Engineer: The site features a target arginine that the starting nanobody meets with both nonpolar and acidic side chains. The target is an Abi family protein from Bacteroidota, possibly just one domain, and both chains are numbered sequentially.

Target: MVTEDIKLILKNLIKSGILPKTMSTRKVVEYLNSKEYHRAKLYLPEFKELLGRRRIGADKNFEFDTLKVIEFEMELQGTISFPVN

Starting nanobody: QVQLQESGGGLVQAGGSLRLSCAASGRTSGRIVMGWFRQAPGKEREFVAAVDLSDGSTYYADSVKGRFTISRDNAKNTVFLQMNSLKPEDTAVYYCAGEVEDEDDPDGYDTFYWGKGTQVTVSS

In silico complex, binder last:
């Protein structure tokens, strides 16, 4: 779904500072804008690798990789099922 | 500030049960999530179970579904983890965790609090 060309564009936007490198849980919930993806659910183990979740130092807060969050959101919305026969 | 205190850990034989408690003290408003994580030696801290305090929805790691149950008291100051059918691989330090709203954080972070942990050891 998300092509390598799109990933490269997103990586360049992060490198240039147009997109933030990481997002807080609150920002992820706002970005996904979905009642299905709310605070407690985002702490499930499958979202660690899928969204790049990690703990922040001694503060023990969580952050998520912006690139992975955007890729996840695009896969949720971006699949147009054309008949493939 | 929020302080989290776990209790109920200990040594138990495989197949046994334990009930962990986590008492929260301090600020009571703005709590979003309460739950449990665990960490075995040499491994990363992993999610076990949580309750979303807004609607009471519960979530479990696949490794504990059907064996562990998270619950809370009516005052919402205490969260429990009922652990049944314990296995040696459940051996870990169990940490209570809580997320509390911080509307003033300029970067959009809420505050995540952790307990000191309680040891659970399951012997074969």
């Amino acid at each position: 779904m998300v092509t390598e060309d799109i990933k490269l564009i997103l990586k360049n936007l992060i490198k240039s500072g147009i997109l933030p490198k990481t997002m807080s849980t609150r920002k992820v919930v706002e970005y996904l804008n979905s009642k299905e993806y709310h605070r407690a659910k985002l702490y499930l183990p499958e979202f660690k690798e899928l969204l790049g979740r990690r703990r922040i130092g001694a503060d023990k807060n969580f952050e998520f990789d912006t690139l992975k969050v955007i890729e996840f959101e695009m896969e949720l919305q971006g699949t147009i099922s054309f008949p493939v026969n | 500030q929020v302080q989290l205190q776990e209790s109920g850990g200990g040594l138990v034989q495989a197949g046994g049960s334990l009930r962990l408690s986590c008492a929260a003290s301090g600020r009571t408003s703005g709590r979003i999530v309460m739950g449990w994580f665990r960490q075995a030696p040499g491994k990363e801290r992993e999610f076990v179970a949580a309750v979303d305090l807004s609607d009471g929805s519960t979530y479990y790691a696949d490794s504990v579904k059907g064996r562990f149950t998270i619950s809370r008291d009516n005052a919402k100051n205490t969260v429990f983890l009922q652990m049944n059918s314990l296995k040696p691989e459940d051996t870990a330090v169990y940490y209570c965790a809580g997320e509390v709203e911080d509307e003033d954080d300029p970067d959009g972070y809420d505050t995540f609090y952790w307990g000191k942990g309680t040891q659970v050891t399951v012997s074969s």

Analyst: That is the target's Arg39, in a helix. The site also includes helical Arg26 and Tyr43, and Phe62 on a strand. All structures and binding changes here are computed, and none is confirmed by measurement.

Engineer: Would mutating the binder's Tyr59 to Trp and Phe112 to Val tighten or loosen the grip?

Analyst: Loosen it greatly, by prediction, leaving no reliable pose. Tyr59 in CDR2 hydrogen-bonds to target His38 and lies against Ala40, Lys41 and Leu44. Phe112 in CDR3 rests on target Tyr43 and Phe62. Trp may crowd one patch, or Val underfill the other.

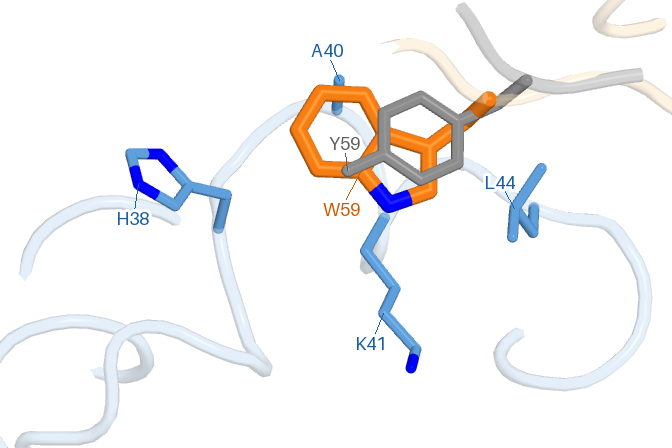
Tyr59 to Trp near target His38, Ala40, Lys41 and Leu44, with the old side chain gray, the new one orange and target residues blue. Here and below, any dashes link polar atoms that lie close in one sampled model; the description keeps to bonds found in a majority of the models.

Engineer: Do Arg31 to Leu, Leu53 to Ala, Thr111 to Ser and Phe112 to Glu reduce the hold?

Analyst: Yes, the predicted hold is reduced, and the pose is uncertain. The first three positions have little or no target contact, so suspicion falls on Glu112, which puts a charge where a ring meets the target's aromatics.

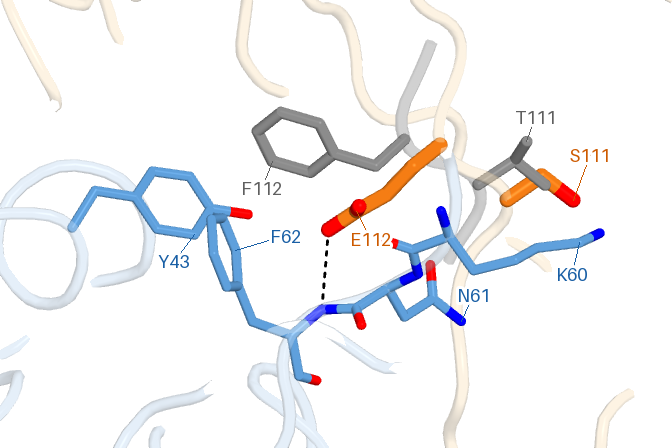
Phe112 to Glu and Thr111 to Ser near target Tyr43, Asn61 and Phe62.

Engineer: Would Leu53 to Trp, Glu101 to Arg, Asp107 to Glu and Phe112 to Trp mature affinity?

Analyst: Yes, predicted affinity improves, and this candidate becomes the parent. Trp112 keeps the contacts with target Tyr43 and Phe62 and the backbone hydrogen bond to Asn61, perhaps covering more surface. Trp53 and Glu107 make no lasting contact, while Arg101 sits near like charges, target Arg26 and Arg39. The binder's Glu99 gains packing against Arg39. No single mutation can be credited.

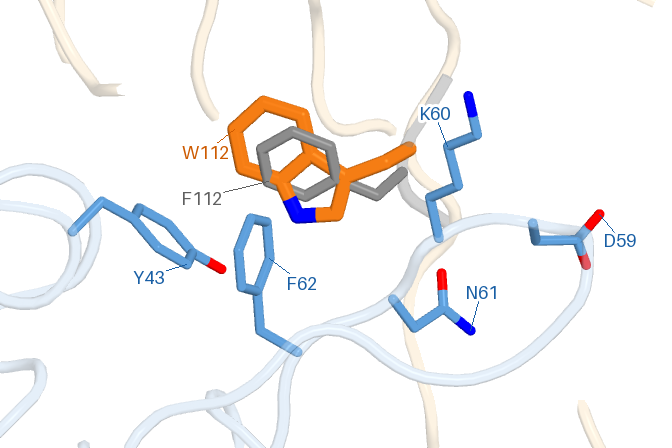
Phe112 to Trp near target Tyr43, Asn61 and Phe62.

Engineer: Do Val33 to Gln and Tyr109 to Trp tighten or loosen the grip?

Analyst: They loosen it sharply in the model, and no clear pose emerges. Val33 in CDR1 nestles against target Arg39 and Ala40. Tyr109 in CDR3 touches target Ser24, Ile56 and Asn61 and hydrogen-bonds to Glu63. Either larger replacement may fit poorly.

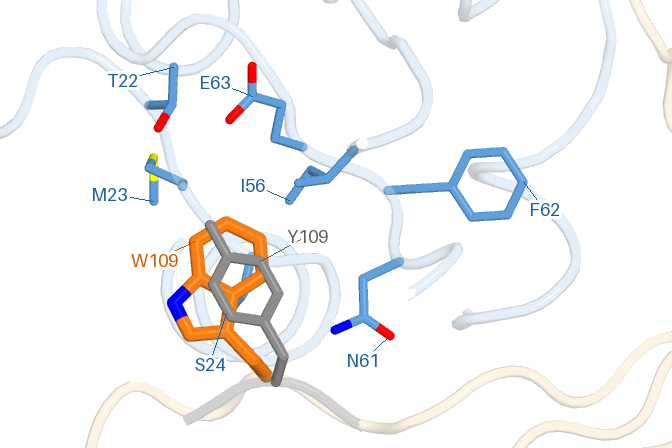
Tyr109 to Trp near target Ser24, Ile56, Asn61 and Glu63.

Engineer: Is the hold reduced by Tyr59 to Phe, Glu99 to Gln, Tyr109 to Phe and Asp110 to Gln?

Analyst: Yes, the computed hold falls steeply, with no dependable pose. Both tyrosines lose hydrogen-bonding hydroxyls. In CDR3, Glu99 loses the charge that pairs with target Arg39, and Asp110 the charge that pairs with Arg26 and Arg39. Losing those salt bridges is a plausible cause.

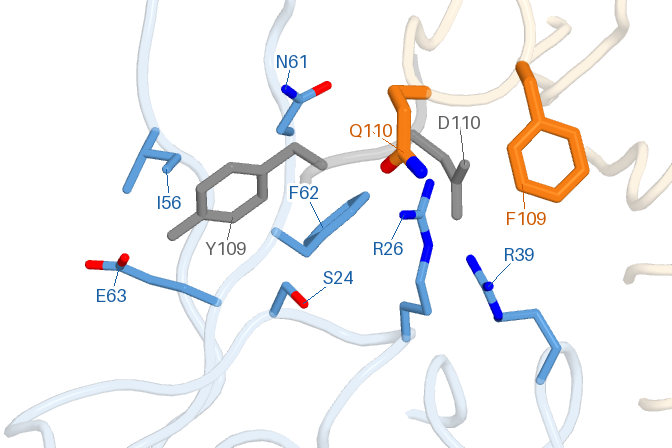
Tyr109 to Phe and Asp110 to Gln, laid onto the parent's pose near target Arg26, Arg39 and Glu63.

Engineer: Is Tyr109 to Met alone an affinity-maturing mutation?

Analyst: No, predicted affinity stays about flat, so the parent stays. Met keeps the packing on target Ser24, Ile56 and Asn61, suggesting a ring is unnecessary. The bond to Glu63 goes, while the binder's Trp114 gains one to the backbone of target Lys60.

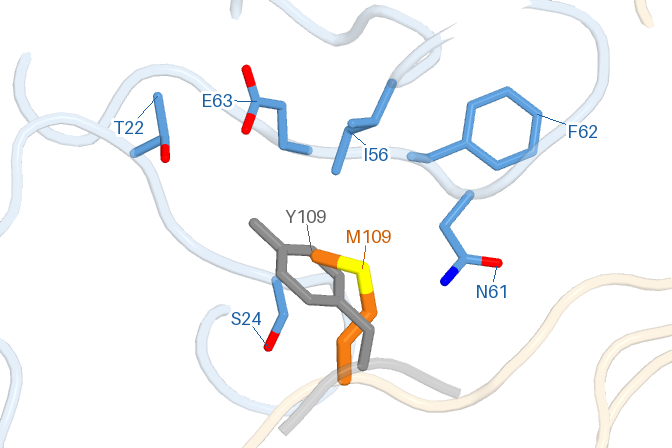
Tyr109 to Met near target Ser24, Ile56, Asn61 and Glu63.

Engineer: What do Ile32 to Arg, Asp52 to Leu, Arg101 to Tyr and Asp110 to Tyr do to the grip?

Analyst: They are predicted to loosen it severely, with no settled pose. Arg32 puts positive charge where Ile touches target Arg39, Leu52 cannot make Asp's hydrogen bond to target His38, and Tyr110 cannot form salt bridges. Any of these could contribute.

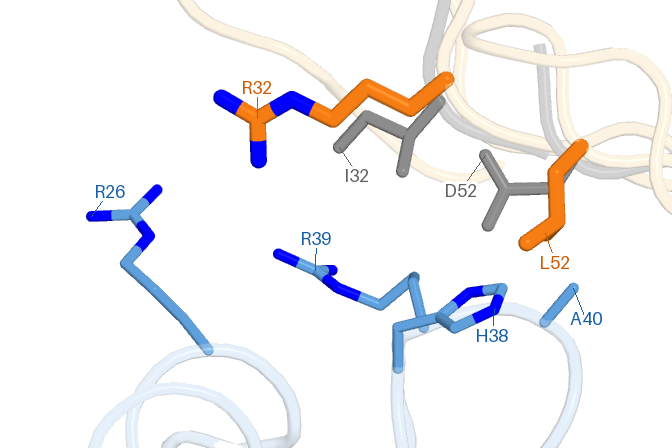
Asp52 to Leu and Ile32 to Arg, laid onto the parent's pose near target His38, Arg39 and Ala40.

Engineer: Do Val33 to Glu, Tyr59 to Trp, Asp102 to Trp and Thr111 to Asn weaken the hold?

Analyst: Yes, heavily, and the model finds no convincing pose. Val33's nonpolar contact and Tyr59's fit are both at risk. Asp102 bonds to target Arg26 through its backbone, and Thr111 only grazes target Asn61. The causes cannot be separated.

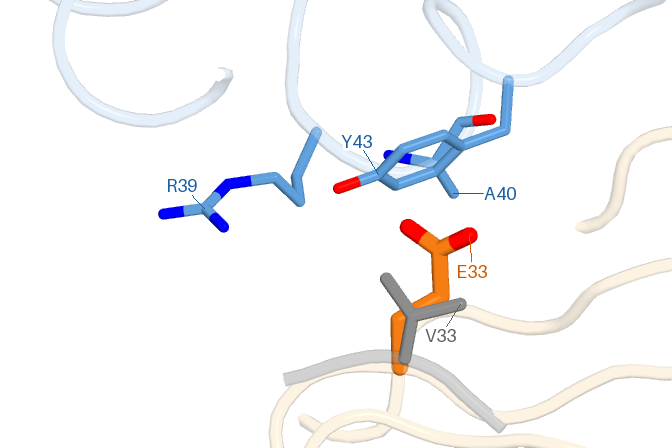
Val33 to Glu, laid onto the parent's pose near target Arg39, Ala40 and Tyr43.

Engineer: Would Asp55 to Glu with Tyr59 to Glu count as affinity maturation?

Analyst: No, predicted affinity erodes. Glu59 still hydrogen-bonds to target His38 but no longer packs against it, and Glu55 loses Asp's faint contact there. The binder's Asp52 also loses its bond to His38 and its packing on Ala40. The ring may help organize this CDR2 patch.

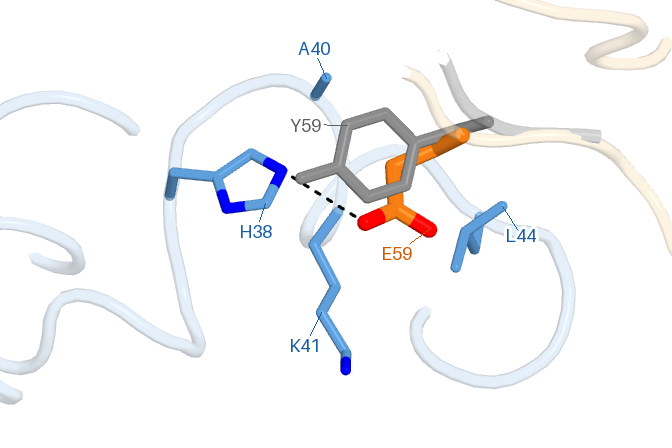
Tyr59 to Glu near target His38, Ala40, Lys41 and Leu44.

Engineer: Would Ile32 to Leu tighten or loosen the grip?

Analyst: Tighten it, by prediction, making this the new parent. Leu in CDR1 still lies against target Arg39, and the binder's Asp52 gains a hydrogen bond to the backbone of target Ala40. The different branching may let the neighboring loops settle better.

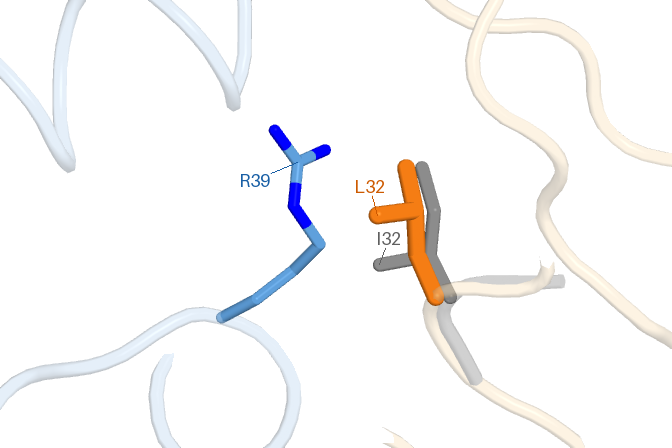
Ile32 to Leu beside target Arg39.

Engineer: Does Ser29 to Asp with Tyr109 to Met reduce the hold?

Analyst: No, the modelled hold becomes firmer, and both carry forward. Met109 again keeps the packing and gives up the bond to target Glu63. Asp29 in CDR1, like Ser, makes no stable contact, so contacts do not explain the gain. Attraction to the basic site is possible, but Asp29 is never tried alone.

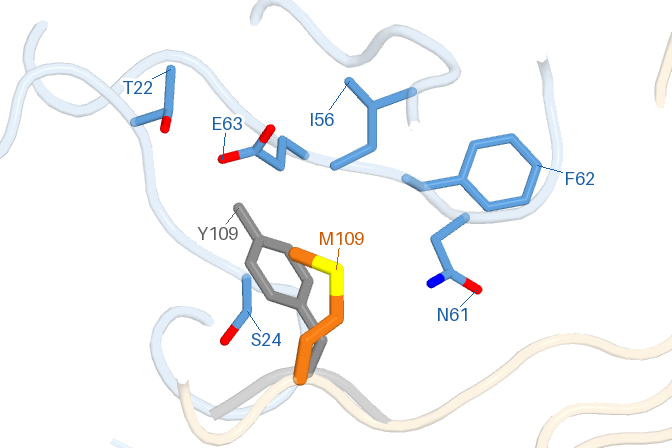
Tyr109 to Met near target Ser24, Ile56, Asn61 and Glu63.

Engineer: Does Asp52 to Glu mature affinity?

Analyst: No, computed affinity drops. Glu keeps Asp's hydrogen bonds to the backbone of target Arg39 and Ala40 and adds contact with His38. The contacts do not account for the loss, though a longer, more flexible side chain may cost more to hold in place.

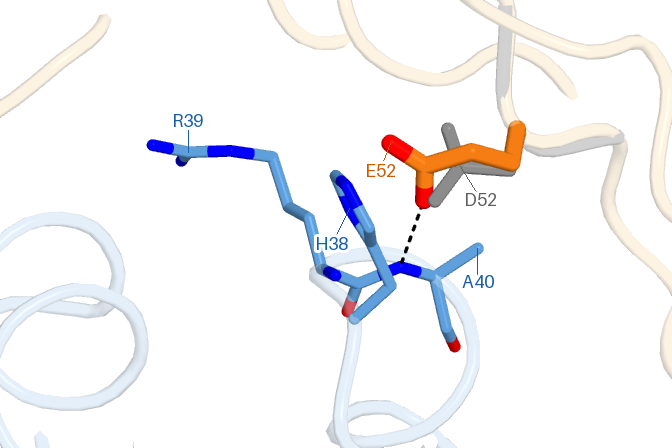
Asp52 to Glu near target His38, Arg39 and Ala40.

Engineer: Is the grip tighter or looser with Asp52 to Asn and Ser57 to Tyr?

Analyst: Looser, the prediction says. Asn52 keeps those backbone bonds, and both new CDR2 residues press on target His38. The binder's Asp110 gains a backbone bond to target Asn61, while Trp114 loses its bond to Lys60. The missing charge or the added bulk could be responsible.

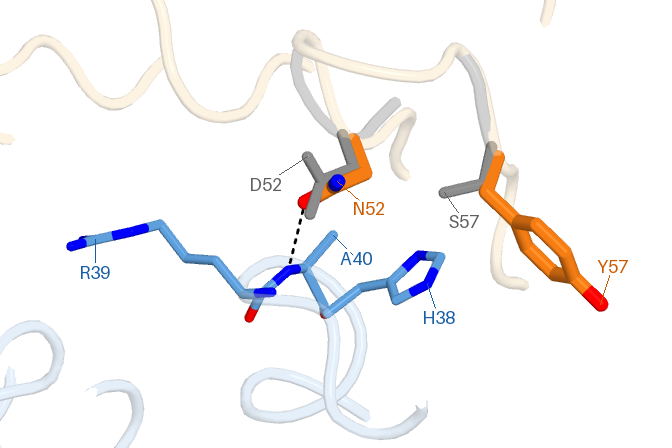
Asp52 to Asn and Ser57 to Tyr near target His38, Arg39 and Ala40.

Engineer: Does Glu99 to Asn reduce the hold?

Analyst: Yes, drastically in the prediction, with no trustworthy pose. Glu99 forms a salt bridge with target Arg39, hydrogen-bonds to Tyr43 and packs against both. Asn is shorter and neutral, so charge, reach or both seem important.

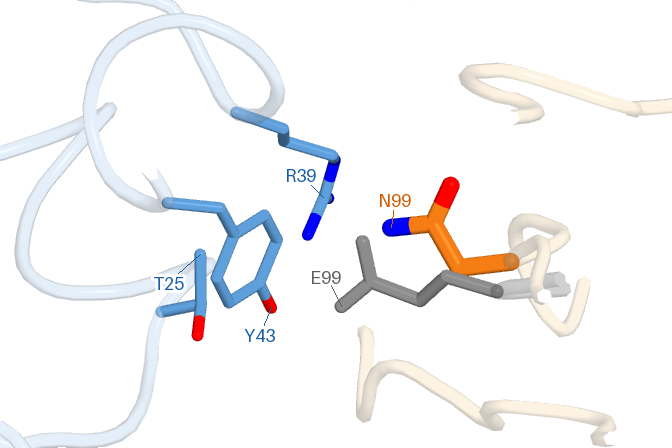
Glu99 to Asn near target Thr25, Arg39 and Tyr43.

Engineer: Would Val33 to Asp be affinity-maturing?

Analyst: No, predicted affinity falls sharply and the pose is unresolved. Despite target Arg39 nearby, this spot against Ala40 seems to need nonpolar packing, which also fits the candidates carrying Gln or Glu here.

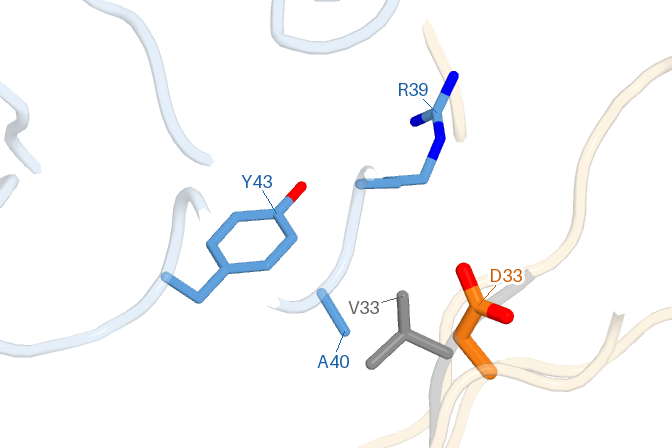
Val33 to Asp, laid onto the parent's pose near target Arg39, Ala40 and Tyr43.

Engineer: Would Asp102 to Pro tighten or loosen the grip?

Analyst: Loosen it greatly, with no well-defined pose predicted. Asp102 only brushes target Arg26 in this parent, so lost contact explains little. Proline restricts the backbone and may distort CDR3.

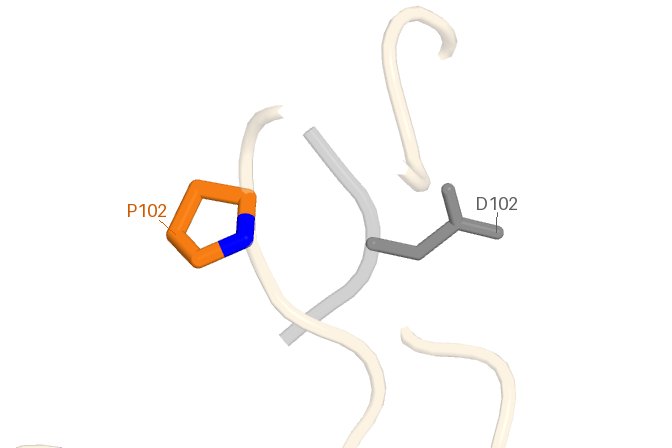
Asp102 to Pro, with no target residue close enough to be drawn.

Engineer: Which candidate is best overall?

Analyst: The one combining Ser29 to Asp, Ile32 to Leu, Leu53 to Trp, Glu101 to Arg, Asp107 to Glu, Tyr109 to Met and Phe112 to Trp. It is predicted to bind far better than the start, with a confidently modelled interface.

Final nanobody: QVQLQESGGGLVQAGGSLRLSCAASGRTDGRLVMGWFRQAPGKEREFVAAVDWSDGSTYYADSVKGRFTISRDNAKNTVFLQMNSLKPEDTAVYYCAGEVRDEDDPEGMDTWYWGKGTQVTVSS

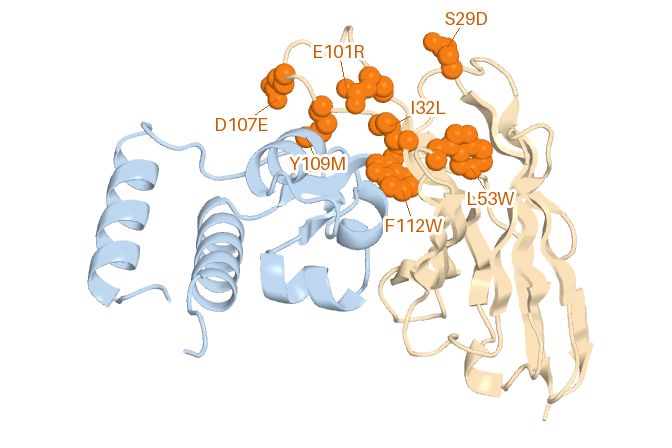
The final complex, with the target pale blue, the binder pale orange and side chains that differ from the start as orange spheres.

Engineer: What does this target want from a binder?

Analyst: The predictions favor surrounding target Arg39 with nonpolar Leu32 and Val33 and acidic Glu99 and Asp110, the last also pairing with target Arg26. They favor short, acidic Asp52 against the target's backbone, and Tyr59 beside its His38. A large aromatic at binder position 112 suits target Tyr43 and Phe62, while Met or Tyr can supply the packing at 109. The framework's Phe37, Phe47 and Trp114 add packing and its Glu44 pairs with target Lys48, though none is varied.

They argue against polar side chains at binder position 33, lengthening Asp52, shortening and neutralizing Glu99, and proline at 102. Replacing Tyr59, neutralizing Asp110 and losing the ring at 112 also look unfavorable, but that evidence comes only from combined mutations.